The target was the bacterial SUF system NifU family Fe-S cluster assembly protein.

Target sequence: MDLDALYQDIILDHYKHPRNYGPIASEEVLMDEENPLCGDHIRLTAAVKDGVVQSVRFDGKGCAISMASSSMMTESVIDKPIEEARGVIRSFLASMRGDHPMDPEQAGDLIALEGVKKYPLRIKCATLGWHAIETALQKIAPHQ

Starting minibinder sequence: QEELSKEELENYAELFLDFPDKEEFKEVFGPDGFESEAYRKAKEEMVERLRELERQGEELTPEVMRKIAKEVVEKRKNQ

All structures and binding changes were predicted computationally, not measured.

## Variant 1: N11F

The predicted effect of N11F on binding was strongly unfavorable relative to the starting design, which remained the reference. In binder helix 1, N11 had hydrogen-bonded to target Y15 and the G62 backbone while resting against Y15 and C63. Phenylalanine adds bulk and cannot make these bonds, which may explain why the variant could not be placed reliably.

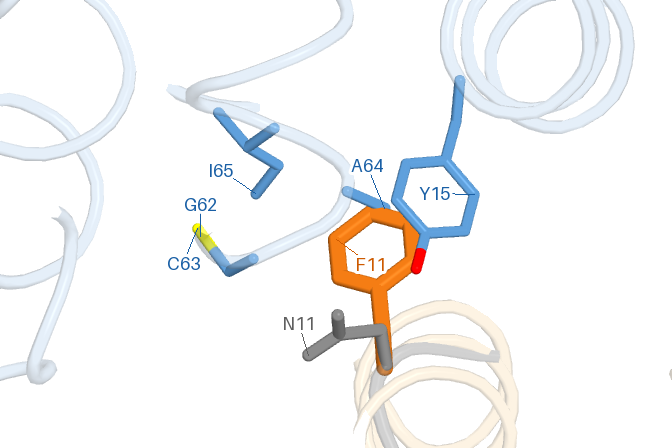
N11F overlaid on the reference pose, with the old side chain gray, the new one orange and target residues, including Y15, G62 and C63, blue. Here and below, any dashes link polar atoms that lie close in one sampled model; only those that persist from model to model count as bonds in the text.

## Variant 2: R66F

Predicted binding worsened sharply with R66F. In binder helix 4, R66 had formed a salt bridge with target D9 and hydrogen bonds to Q8 and the A5 backbone. No dependable binding geometry emerged, probably because an uncharged ring cannot sustain this polar network.

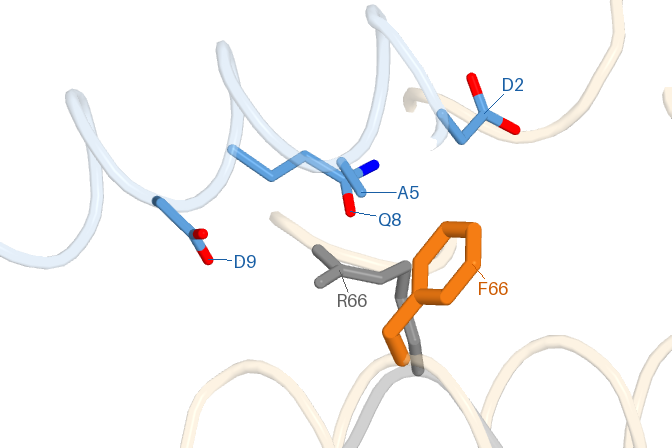
R66F near target A5, Q8 and D9.

## Variant 3: N11Y+F34Q

The N11Y+F34Q variant was predicted to bind far less strongly than the reference. It replaced both the hydrogen-bonding asparagine and a binder loop ring that had lain against target Y119, L121 and R122. Its placement was uncertain, and either mutation could have been responsible.

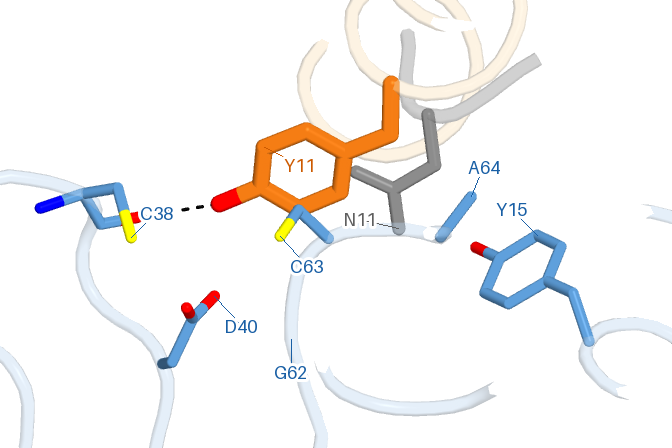
N11Y near target Y15, G62 and C63.

## Variant 4: F16Y+F34D

With F16Y+F34D, modelled affinity fell. In binder helix 1, Y16 kept contact with target Q8 but lost L12, while binder D34 traded packing on three residues for a salt bridge to target R122. The new charge pair apparently did not make up for the lost nonpolar contact.

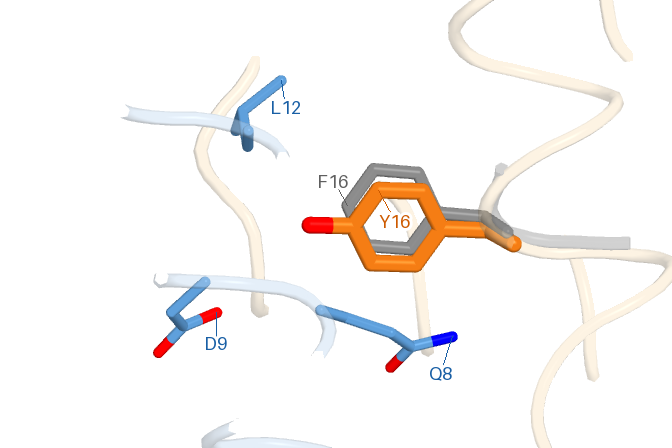
F16Y near target Q8, D9 and L12.

## Variant 5: F34M

Taken alone, F34M was predicted to tighten binding, and the variant became the reference. Methionine retained target Y119 and R122 but not L121, and binder F19 gained contact with target Y7. A flexible, still hydrophobic side chain may have fitted this patch better than a rigid ring.

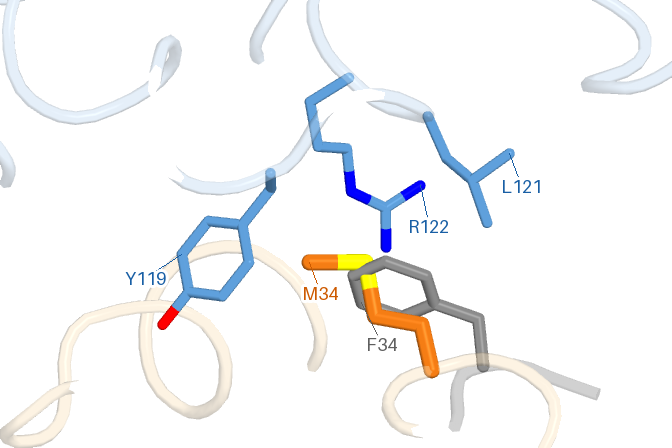
F34M near target Y119, L121 and R122.

## Variant 6: F16N+F19S+E35V+M65W

The computed effect of F16N+F19S+E35V+M65W was highly unfavorable, leaving no reliable complex. Binder F16 and loop residue F19 had together covered target D4, Y7, Q8 and L12, a surface that small polar replacements would probably expose. Binder E35 had touched target L121, and binder M65 target L12, so their replacement may also have mattered.

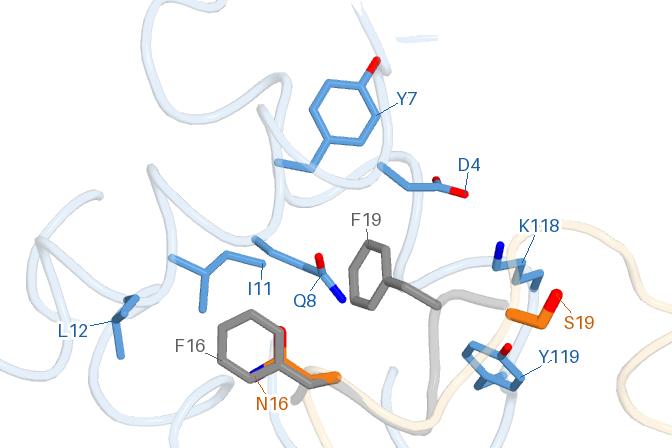
F16N and F19S overlaid on the reference pose near target Y7, Q8 and L12.

## Variant 7: Y12I+K22H+M65F+K70R

Predicted binding improved with Y12I+K22H+M65F+K70R, and all four were carried forward. In binder helix 2, H22 lay against target K118 and Y119, whereas lysine had made no lasting contact. Binder I12 preserved contact with target L12 and Y15, and binder F65 with L12. Binder R70 stayed off the interface, and binder L15 lost a backbone hydrogen bond to target Q8. Removing a positive charge near target K118 plausibly helped, but no mutation was tested separately.

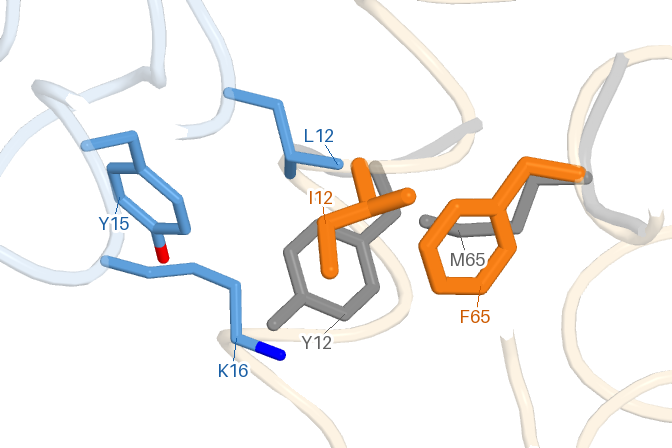
Y12I and M65F near target L12, Y15 and K16.

## Variant 8: E7F+P62L

The E7F+P62L variant was expected to bind much more weakly than the reference and had no trustworthy orientation. Binder E7, in helix 1, had paired with target K61, and binder P62, in helix 4, had nestled against target D9 and L12. Charge loss, crowding by leucine or both could account for this.

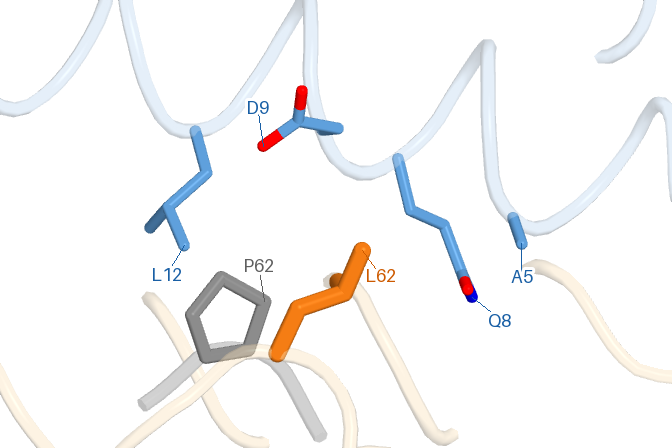
P62L near target D9 and L12.

## Variant 9: F25Y+E35L

Modelled affinity rose with F25Y+E35L, giving a new reference. In binder helix 2, Y25 settled against target Y119, which phenylalanine had only grazed, and binder loop residue L35 engaged target L121. Binder M34 also reached target L37 and C38, and binder Y39 hydrogen-bonded to target R122. Together, the mutations appeared to cover this partly hydrophobic patch more fully.

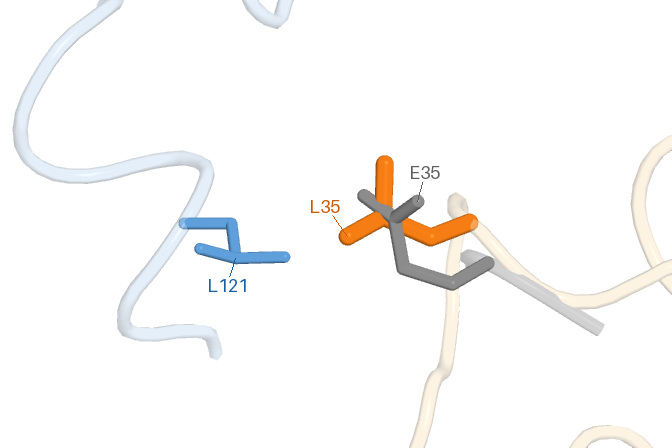
E35L beside target L121.

## Variant 10: D32S

On its own, D32S left predicted binding about the same and was not retained. Both side chains at this binder loop position merely brushed target L121, consistent with a peripheral role.

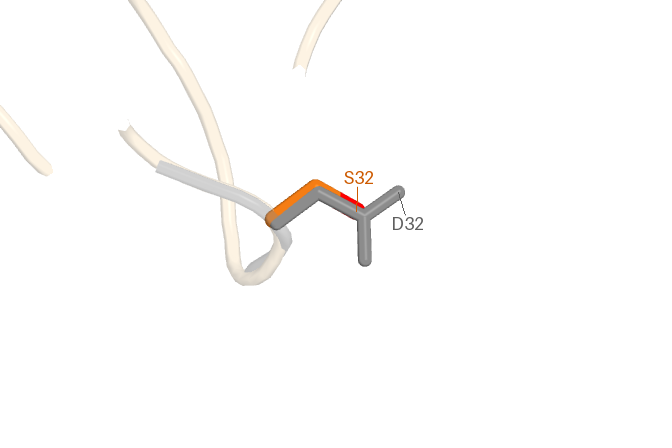
D32S, with no target residue close enough to be drawn.

## Variant 11: F16Q+L35Y

F16Q+L35Y had a severely unfavorable predicted effect, and the complex was poorly defined. Binder F16 had rested on target Q8 and L12, and binder L35 on target L121. Both replacements brought polar groups toward target leucines, a likely mismatch, although their contributions were not separated.

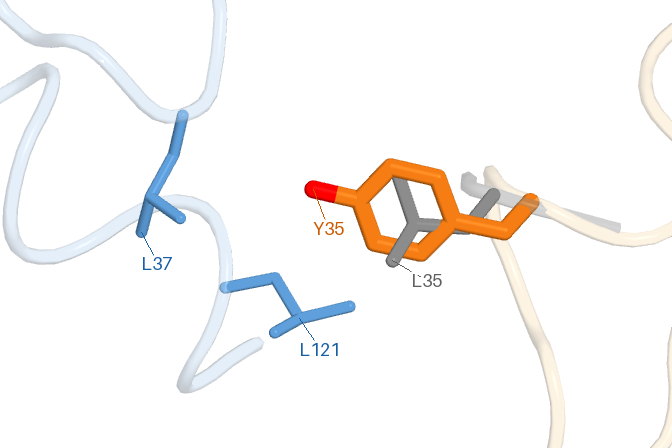
L35Y near target L37 and L121.

## Variant 12: E8F+E14V

Computed binding worsened greatly with E8F+E14V, both in binder helix 1. F8 gained packing against target Y15, while V14 still touched target R122 but could not form glutamate's salt bridge. Binder F16 also lost target L12. These losses seemingly outweighed the gains, which included a backbone hydrogen bond between binder N11 and target A64.

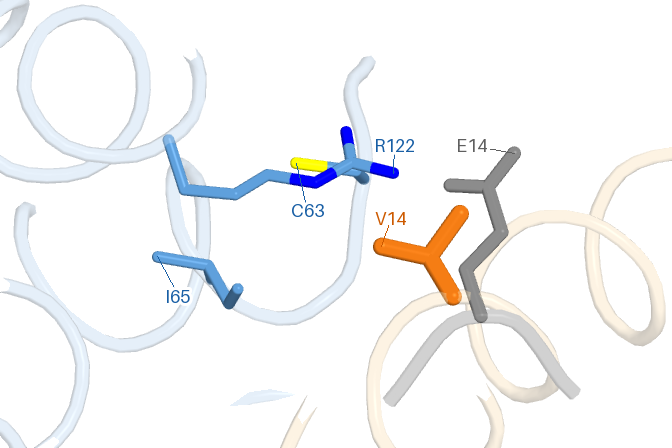
E14V near target C63, I65 and R122.

## Variant 13: P20V+M34F

The P20V+M34F variant was predicted to bind about as strongly as the reference, which was kept. Binder loop position 20 remained marginal to the interface, and binder F34 held target C38, L121 and R122 but not L37. Methionine's earlier advantage may have depended on its surroundings or been masked by the second mutation.

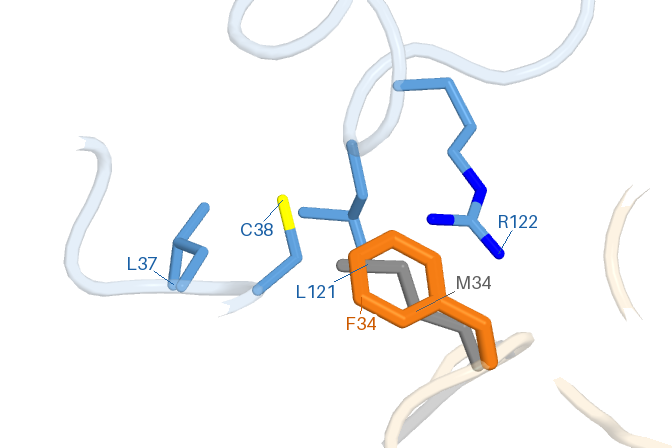
M34F near target L37, C38, L121 and R122.

## Variant 14: E8W+P20N+H22I+Y25F

With E8W+P20N+H22I+Y25F, predicted affinity declined. Binder W8 reached target Y15 and K16, binder N20 hydrogen-bonded to target D4 and K118, and binder F25 stayed on target Y119. However, binder I22 lacked histidine's hydrogen bond to the target K118 backbone, and binder I12 and F19 lost target L12 and I11, respectively. The added contacts may have come at the expense of hydrophobic packing.

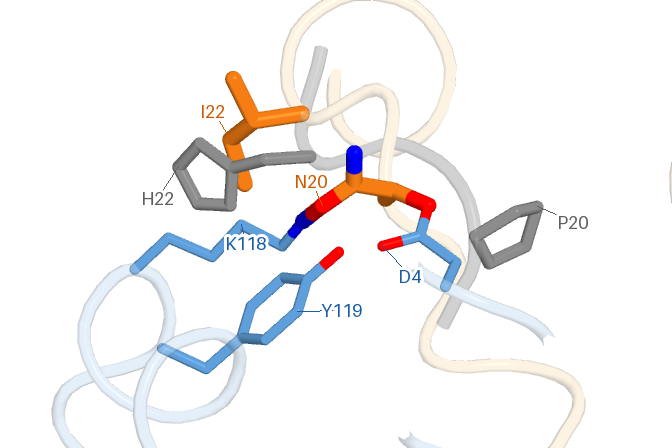
P20N and H22I near target D4, K118 and Y119.

## Variant 15: F19Q+H22N

Taken together, F19Q+H22N weakened predicted binding. Binder F19 had contacted target Q8, I11, G115, V116 and Y119, whereas glutamine only skimmed Q8 and Y119. Binder N22 made no persistent contact. A new salt bridge from binder D21 to target K118 apparently could not compensate for the two rings.

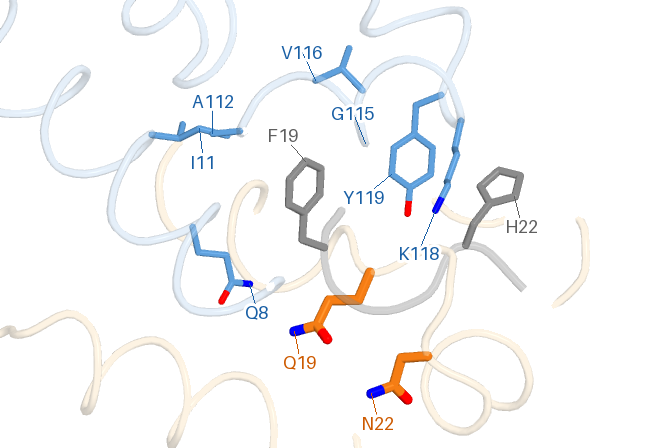
F19Q and H22N near target I11, V116, K118 and Y119.

## Variant 16: L4F+H22A+E59P+F65L

The predicted effect of L4F+H22A+E59P+F65L was roughly neutral, and the reference stood. In the binder loops, F4 gained contact with target K16 and position 59 stayed unengaged. Binder A22 kept only packing on target K118, and binder L65 scarcely reached target L12. Gains and losses may have cancelled, or each may have been small.

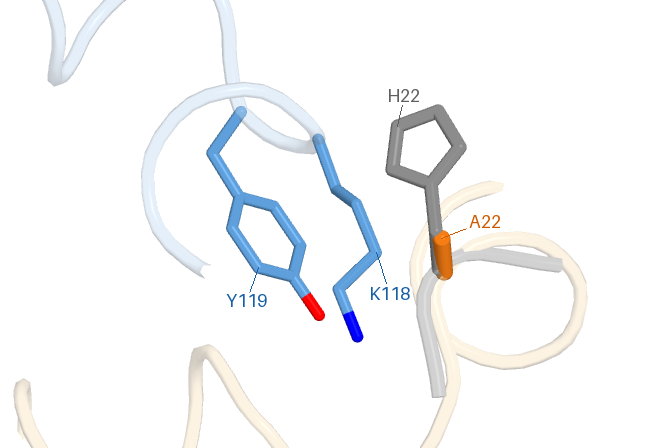
H22A near target K118 and Y119.

## Variant 17: F19L+D32E

Modelled binding improved with F19L+D32E, and this variant became the reference. Binder L19 gave up the ring's broad packing, and its backbone replaced that of binder D18 in hydrogen-bonding to target Y119. Binder P20 gained contact with target D4, binder R66 hydrogen-bonded to target Q8, and binder E32 made no stable contact. The loop may have settled more favorably, but the contacts did not clearly explain the gain.

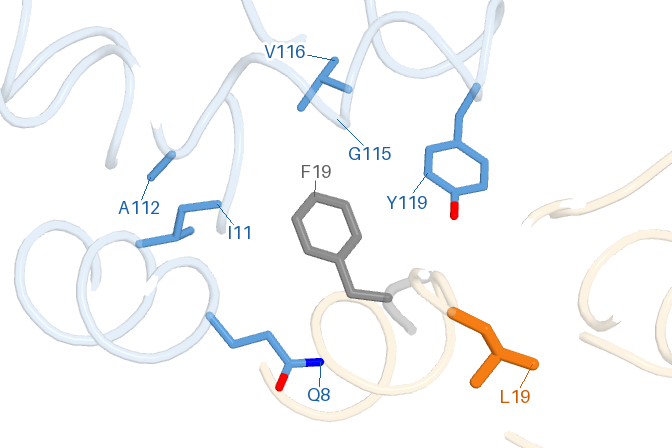
F19L near target Q8, I11, V116 and Y119.

## Variant 18: K6L+P20V

The K6L+P20V variant was predicted to bind far less strongly than the reference. Position 6, in binder helix 1, made no sustained contact either way. Binder V20 exchanged proline's contacts with target D4 and K118 for a backbone hydrogen bond to target Y119. Binder L19 lost its own bond to Y119, and binder N11 lost target C63. Since P20V had been tolerated in variant 13, any need for proline probably depended on context, and K6L may also have contributed.

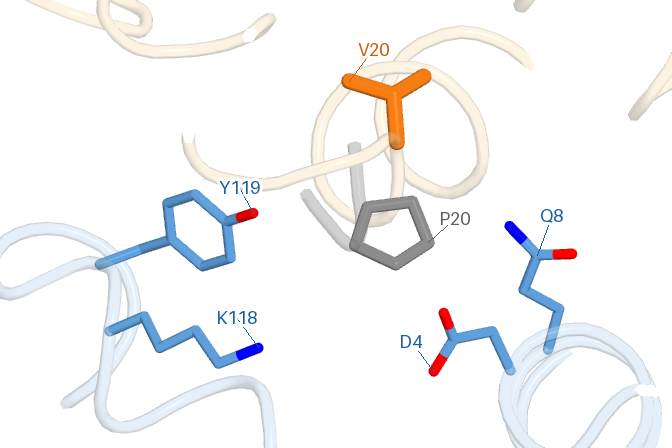
P20V near target D4, K118 and Y119.

## Final design and target preferences

Variant 17 was the best overall, with predicted binding far better than the start. It carried Y12I+F19L+K22H+F25Y+D32E+F34M+E35L+M65F+K70R.

Final sequence: QEELSKEELENIAELFLDLPDHEEYKEVFGPEGMLSEAYRKAKEEMVERLRELERQGEELTPEVFRKIAREVVEKRKNQ

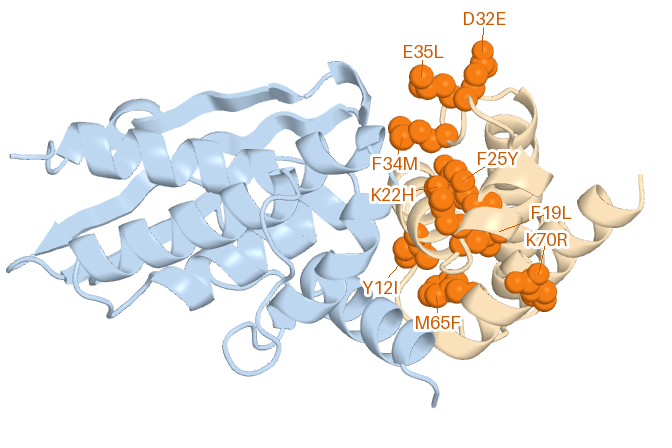
The final complex, with the target pale blue, the binder pale orange and side chains that differ from the start as orange spheres.

The predictions favored polar anchors alongside two hydrophobic patches. Single mutations supported binder N11, bonded to target Y15 and G62, and binder R66, bonded to target A5, Q8 and D9. Combined mutations also suggested keeping binder E7 and E14 acidic, opposite target K61 and R122.

Around target L12, the favored binder residues were nonpolar: I12, L15, F16, P62 and F65. Around target K118, Y119 and L121, they were H22, Y25, M34 and L35, with L19 and P20 in the nearby loop. Binder positions 22, 32, 34 and 65 tolerated some substitution.

The predictions argued against aromatic replacements for the anchors and, on evidence from combined mutations only, against more polar side chains at binder positions 16 and 19 or extra peripheral contacts gained at the cost of established packing.